# Shaping a minibinder against an Alistipes thioredoxin family protein

The starting design was a 72-residue minibinder, modelled against a thioredoxin family protein from Alistipes. Every structure and binding effect described here was predicted by computation, and none was measured.

Target: IRIWSTTCPGVLAIYFWAPWHGPSRMYASRFEKVAEWYTNEECYFGKINFEDIDQQIRTKYGVNEMPTTFIIKQNEIVAKAVGIIEESTLKALVNQYKATATKRTSPD

Starting design: MEFVVADISSEALKKAIEEAKKEGDPEDKAKAAAREALKEFKDRIDERNFEFFVDAFTFLVLNYLDEEEKNQ

Backbone model:
Amino acid sequence: IRIWSTTCPGVLAIYFWAPWHGPSRMYASRFEKVAEWYTNEECYFGKINFEDIDQQIRTKYGVNEMPTTFIIKQNEIVAKAVGIIEESTLKALVNQYKATATKRTSPD
Amino acid sequence: MEFVVADISSEALKKAIEEAKKEGDPEDKAKAAAREALKEFKDRIDERNFEFFVDAFTFLVLNYLDEEEKNQ
């Protein structure tokens, strides 16, 4: 699983969209605004164009509606948000996972 | 200030999945395909961010292949 795991402490927010789907197309500006807010942090942002992706692949990724946002950390999808989400919601999801170190040291 | 939202095309995703199915180590194939899919962004983001995107995209491709698990 070493290829599936990364030691990078960063988090990726990625969303799926299509040019023929208006709401997913219009989500871009909100997503970009959030991405800009995190420019100096270990938070990375991407989007995948599903313009001509057939249903088999969409179903396998669990993307039956667009836009859908995944939060990925250490090669794991740690959160999924369906539909256009608010800036504050996207920031909250990113914040929840970007600083995974606990604020106290634990002997576990 | 330039910020980067990596924009991955549908063709790049499909090609990466097909490359990862080829003979050889699927992990190596998926990573090589991820680098190719993200290559146009390499000059627009710093090297550390690029490698993180490569790793994340490799994960998405391999996660898809795990969903296809059938008799070998």
């Amino acid at each position: 699983i070493r290829i599936w795991s990364t030691t990078c402490p960063g988090v990726l927010a990625i969303y799926f969209w299509a040019p023929w789907h208006g709401p997913s197309r219009m989500y871009a500006s909100r997503f970009e605004k959030v991405a800009e807010w995190y420019t100096n942090e270990e938070c990375y942002f991407g989007k995948i164009n599903f313009e001509d992706i057939d249903q088999q692949i969409r179903t396998k990724y669990g993307v039956n509606e667009m836009p859908t946002t995944f939060i990925i950390k250490q090669n794991e999808i740690v959160a999924k948000a369906v539909g256009i989400i608010e800036e504050s919601t996207l920031k909250a999801l990113v914040n929840q996972y970007k600083a995974t170190a606990t604020k106290r040291t634990s002997p576990d | 200030m330039e910020f980067v939202v990596a924009d991955i095309s549908s063709e790049a995703l499909k090609k990466a999945i097909e490359e990862a199915k080829k003979e050889g180590d699927p992990e190596d194939k998926a990573k090589a395909a991820a680098r190719e899919a993200l290559k146009e962004f390499k000059d627009r983001i710093d090297e550390r961010n690029f490698e993180f995107f490569v790793d994340a995209f490799t994960f998405l491709v391999l996660n898809y292949l795990d969903e296809e698990e059938k008799n070998q």

The binder's N-terminal loop ran alongside a target strand, with A6, I8 and then S10, at the start of helix 1, making backbone hydrogen bonds along target F45, K47 and N49. Helix 3 supplied a broad, mostly hydrophobic face. Its F52 and F53 lay against target L12 and Y44, its F59 sat among target W4, I72, N75, E76 and I77, and its L60 and Y64 met target Y61.

## 1. M1Q+Y64F

M1Q+Y64F was predicted to strengthen binding greatly, and it became the baseline. Binder Y64 had rested against target I57, K60 and Y61, whereas F64 lay among F16, Y61 and F70. Removing the hydroxyl plausibly let the ring settle into this aromatic cluster. Binder Q1 gave up the methionine's contact with target T39, so Y64F looked the likelier contributor, although the changes were not separated.

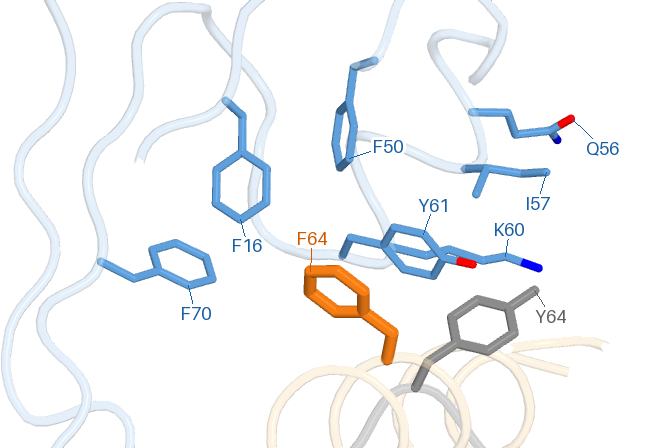
Y64F is shown with the old side chain gray, the new one orange and target residues, including F16, Y61 and F70, blue. These views use one predicted model apiece and draw its polar contacts as dashes; some don't hold up in repeat predictions, and the text doesn't count them.

## 2. S10I+N63F

The calculation disfavored S10I+N63F. Binder I10 touched target F50 and I53 but lacked the serine's hydrogen bonds to N49 and D52. Binder F63 leaned on target I77, which the asparagine had only grazed. The added hydrophobic contact apparently did not repay the polar losses.

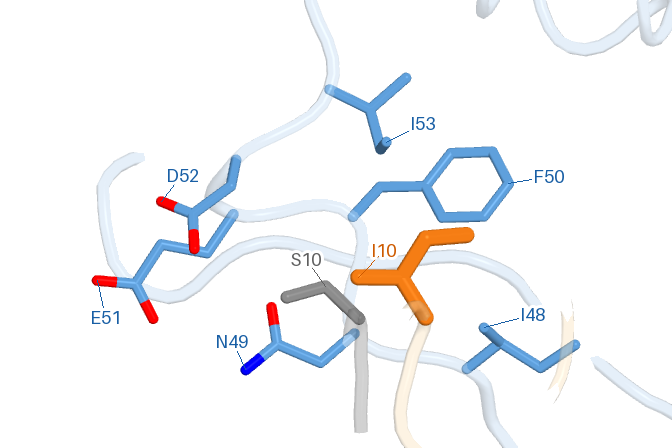
S10I is shown near target N49, F50, D52 and I53.

## 3. A6P+E11R

Predicted binding was stronger with A6P+E11R, and both changes joined the baseline. Proline has no amide hydrogen, and binder P6 lost the backbone hydrogen bond to target F45 while keeping that to K47. Binder residue 11 had no lasting target contact before or after. Proline may have stiffened the loop in its bound shape, but these contacts did not explain the gain or assign it to either change.

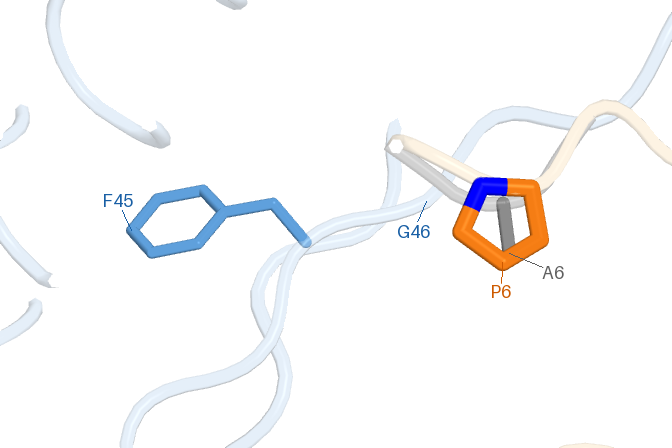
A6P is shown beside target F45 and G46.

## 4. A56V+F59R

A56V+F59R was strongly disfavored by the calculation. Binder V56 made firmer contact with target L12, but R59 kept only target N75, losing the ring's contacts with W4, I72, E76 and I77. A flexible, charged side chain probably suited this largely nonpolar site poorly.

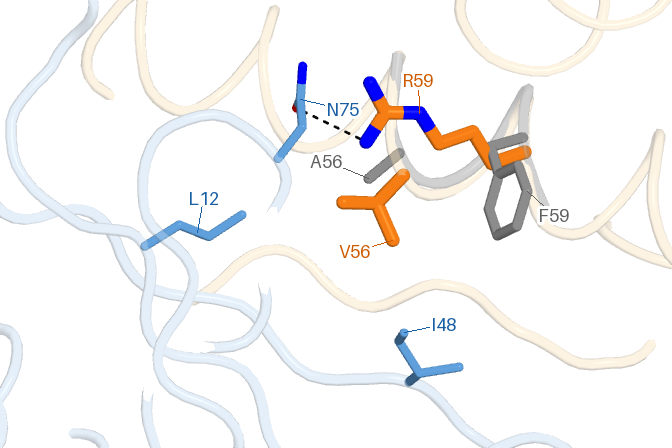
F59R and A56V are shown with target L12, I48 and N75, with the old binder laid onto the new pose.

## 5. S10I+K70R

With S10I+K70R, predicted binding was much weaker. Binder I10 kept the backbone bond to target N49 and reached I48, F50, I57 and Y61, yet both it and binder K14 lost their hydrogen bonds to target D52. Binder residue 70 had no stable contact in either form, which pointed to the loss around D52 as the likelier cost.

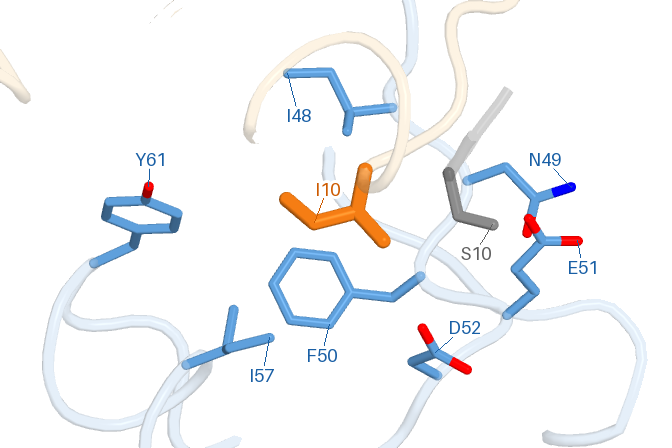
S10I is shown among target I48, N49, F50, D52, I57 and Y61.

## 6. F59R+N63F

F59R+N63F was predicted to weaken binding. Binder R59 hydrogen-bonded to the backbone of target N75 but abandoned the rest of the phenylalanine's site. Binder F63 covered target I77, perhaps making up part of the loss.

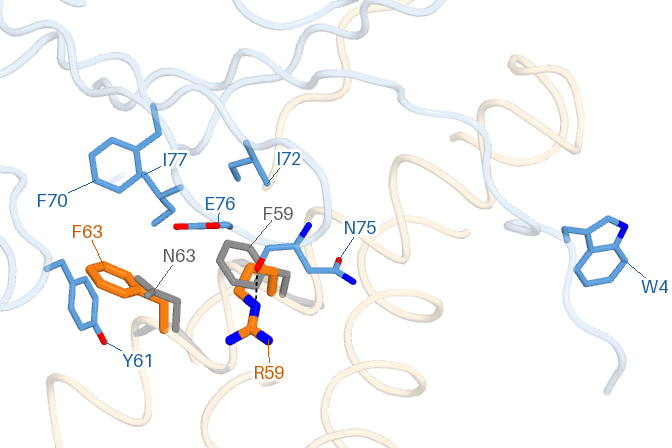
F59R and N63F are shown with target W4, I72, N75 and I77.

## 7. D7Y+L13F

The calculation heavily disfavored D7Y+L13F. Binder Y7 still lay against target K47, without the aspartate's complementary charge. Binder F13 spread from target F50 onto I48 and Y61, while binder S10 lost its hydrogen bond to target D52. Either the missing charge or the extra bulk under helix 1 could have been responsible.

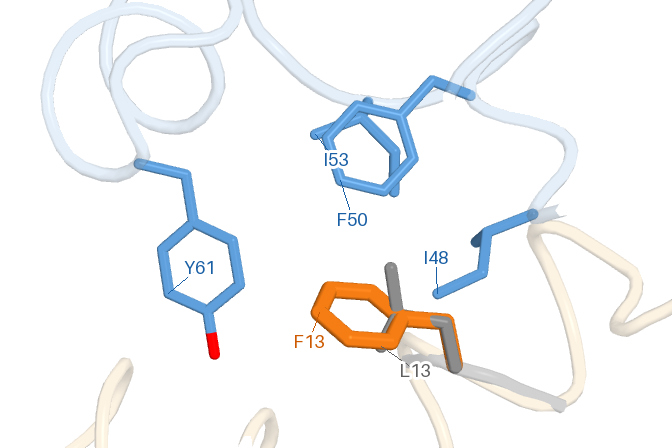
L13F is shown against target I48, F50, I53 and Y61.

## 8. S10I+F59R

Predicted binding was far weaker for S10I+F59R. The pose shifted, and binder R59 came near target R2, where like charges would repel. Binder I10 touched target I48 and made a backbone hydrogen bond to D52, but neither it nor binder I8 remained paired with target N49.

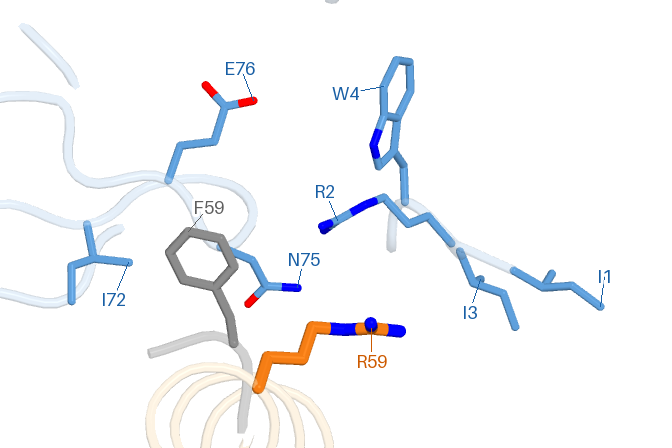
F59R is shown near target R2, W4, I72 and N75.

## 9. S9T+F59R

S9T+F59R was predicted to weaken binding sharply. Binder residue 9 only brushed target N49, whether serine or threonine. Binder R59 again bonded to the backbone of target N75 while leaving W4, I72, E76 and I77. With so mild a companion change, this variant strengthened the inference that the ring at 59 mattered.

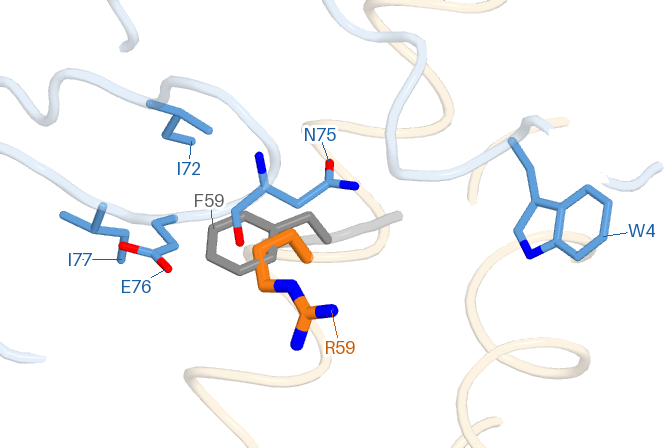
F59R is shown with target W4, I72, N75, E76 and I77.

## 10. F52W+D55K

F52W+D55K was disfavored by the calculation. Binder W52 retained target C8, G10, V11, L12 and Y44 and added P9, while K55 lost the aspartate's contact with target C8 and scarcely reached T6. The larger ring may have fitted less well, or the charge reversal may have outweighed any benefit.

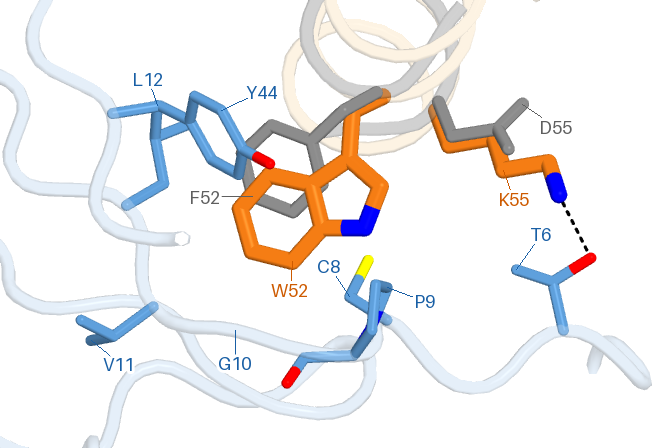
F52W and D55K are shown with target T6, C8, P9, L12 and Y44.

## 11. L13W+E67I

L13W+E67I gave much weaker predicted binding. Binder W13 extended beyond target F50 to I48, I53 and Y61, and binder I67 settled against target K60 and Y61. Meanwhile, binder L60 lost target F16 and F70. The added bulk may have pried helix 3 from part of the aromatic cluster.

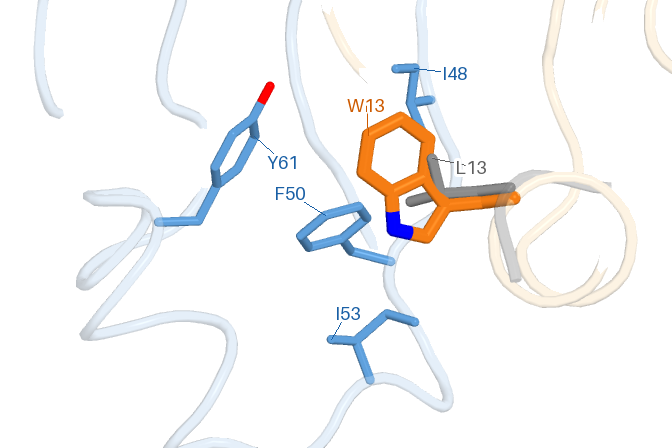
L13W is shown among target I48, F50, I53 and Y61.

## 12. D7P+E67A

The calculation strongly disfavored D7P+E67A and could not place the variant reliably, so its contacts were unknown. Binder D7 had rested on target K47, while E67 had hardly met target K60. A second consecutive proline may have distorted the loop that paired with the target strand.

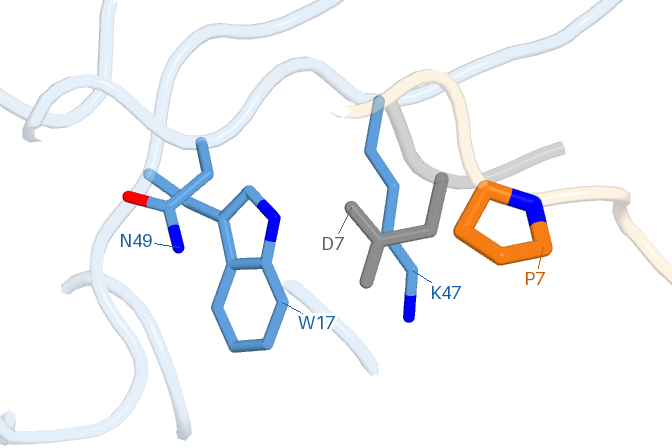
D7P is shown near target W17, K47 and N49.

## 13. K14E+F59L

K14E+F59L was predicted to weaken binding substantially. Binder E14 kept target I53 but lost the lysine's hold on D52, as might be expected of neighboring acids. Binder L59 kept target N75 but otherwise moved to T6, T7 and C8. Leucine thus failed to reproduce the ring's contacts, though either change could have carried the penalty.

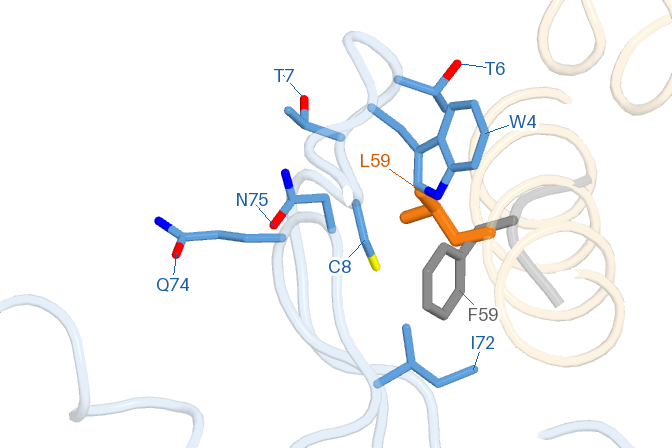
F59L is shown with target W4, T6, T7, C8, I72 and N75.

## 14. I8V+F57R

I8V+F57R was heavily disfavored by the calculation, and no dependable bound arrangement emerged. In the baseline, binder I8 and F57 both touched target I48, and I8 also paired with the target backbone. Trimming one side chain and charging the other probably undermined this shared hydrophobic patch.

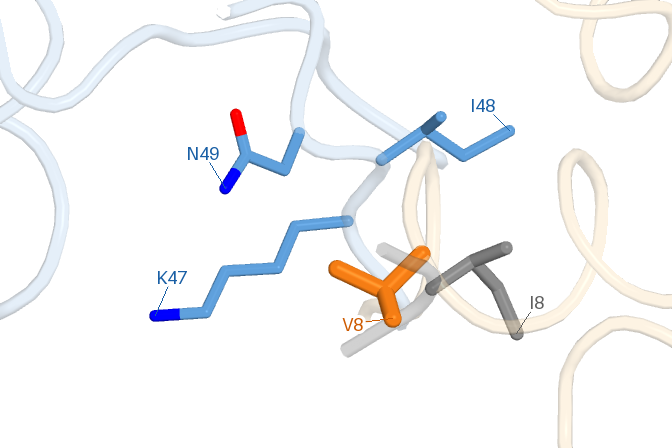
I8V is shown with target K47, I48 and N49, with the variant laid onto the earlier design's pose.

## 15. L13I+F52L

Predicted binding was weaker with L13I+F52L. Binder I13 kept target F50 and gained I48, but binder L52 held only target Y44, losing C8, G10, V11 and L12. Leucine seemed too small to span that surface, although the change at 13 may also have contributed.

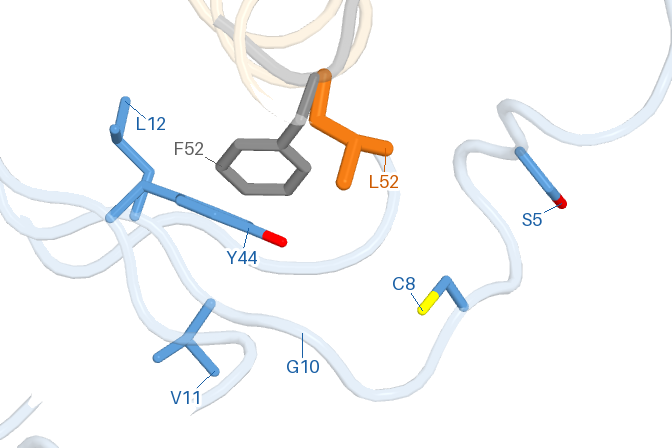
F52L is shown beside target C8, G10, V11, L12 and Y44.

## 16. D7Y+R48W

D7Y+R48W was strongly disfavored by the calculation, which left the binder's position uncertain. The changes removed the acid beside target K47 and the arginine that had formed a salt bridge with target E42. Those charges may have helped orient the binder, but there were no trustworthy new contacts to confirm it.

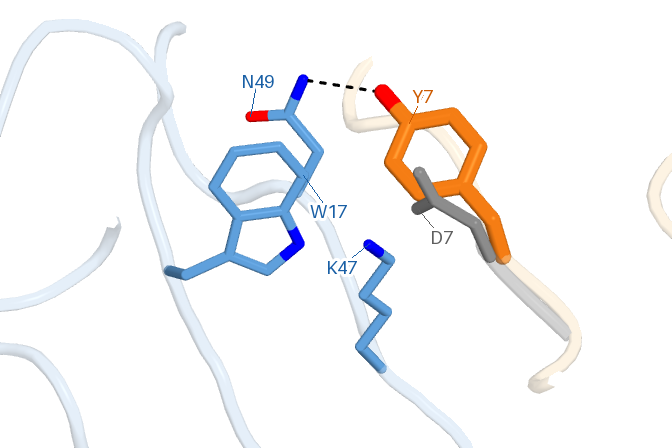
D7Y is shown with target W17, K47 and N49.

## 17. F59M+E68K

For F59M+E68K, predicted binding was far weaker. Binder M59 retained target I72 and N75 but not W4, E76 or I77. Binder K68 lost the glutamate's hydrogen bond to target Y61 and found no regular partner. Helix 3 appeared to have loosened at both places.

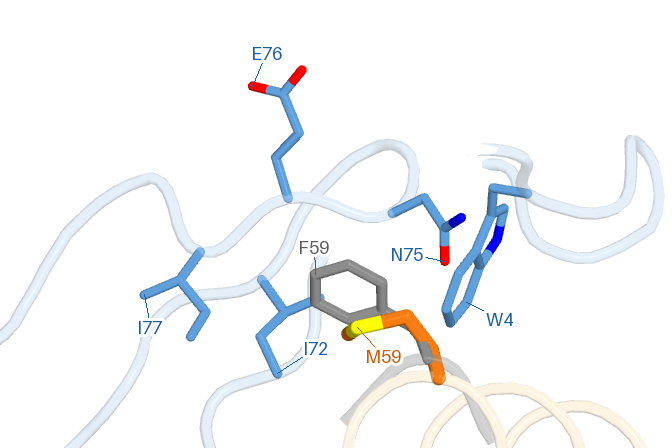
F59M is shown among target W4, I72, N75, E76 and I77.

## 18. D7F+D55E

D7F+D55E was predicted to weaken binding greatly. Binder F7 stayed against target K47, and the longer acid at 55 moved from target C8 to W4. Elsewhere, binder N49 lost its hydrogen bond to target Y44. The result fitted a preference for aspartate at 7 without isolating it.

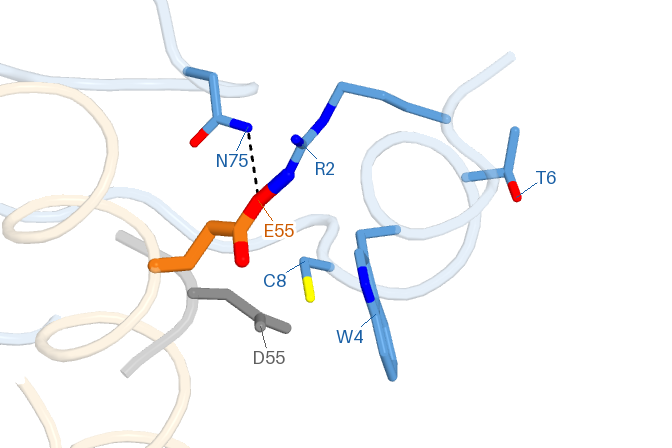
D55E is shown near target R2, W4, T6, C8 and N75.

## The resulting design

The best design was variant 3, carrying M1Q+A6P+E11R+Y64F. Its predicted binding was much stronger than that of the starting design, and its interface was modelled with confidence.

Final sequence: QEFVVPDISSRALKKAIEEAKKEGDPEDKAKAAAREALKEFKDRIDERNFEFFVDAFTFLVLNFLDEEEKNQ

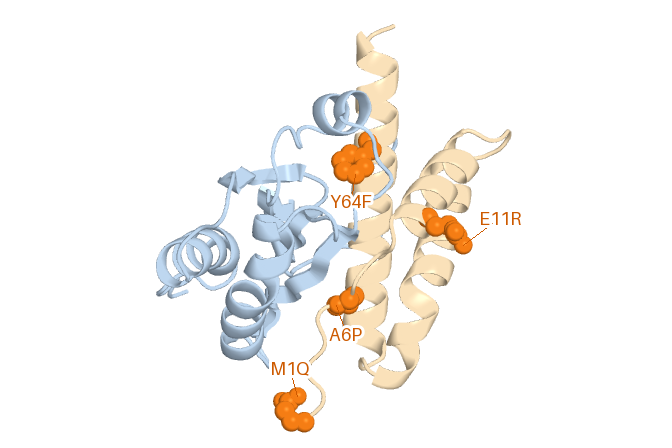
The whole final complex is shown with the target pale blue, the binder pale orange and the side chains that differ from the start as orange spheres.

## What this target wants from a binder

Because the changes came in pairs, preferences at single positions remained inferences. The predictions favored a binder loop paired with the backbone of target K47 and N49, with proline accepted at 6 and hydrophobic I8 and F57 covering target I48. Nearby, they favored aspartate at 7 beside target K47, and serine at 10 and lysine at 14 hydrogen-bonded to target D52.

On helix 3, the predictions favored phenylalanine at 52 across target C8, L12 and Y44, at 59 against target W4, I72 and I77, and at 64 among target F16, F50, Y61 and F70, supported by binder L60. Polar contacts flanked this face, from binder R48 to target E42 and from binder E68 to target Y61.

The calculation disfavored variants that replaced binder D7, D55 or F59, resized F52, or put isoleucine at 10, a large ring at 13 or arginine at 57. Extra hydrophobic contact was repeatedly disfavored when it came at the expense of existing hydrogen bonds or aromatic packing.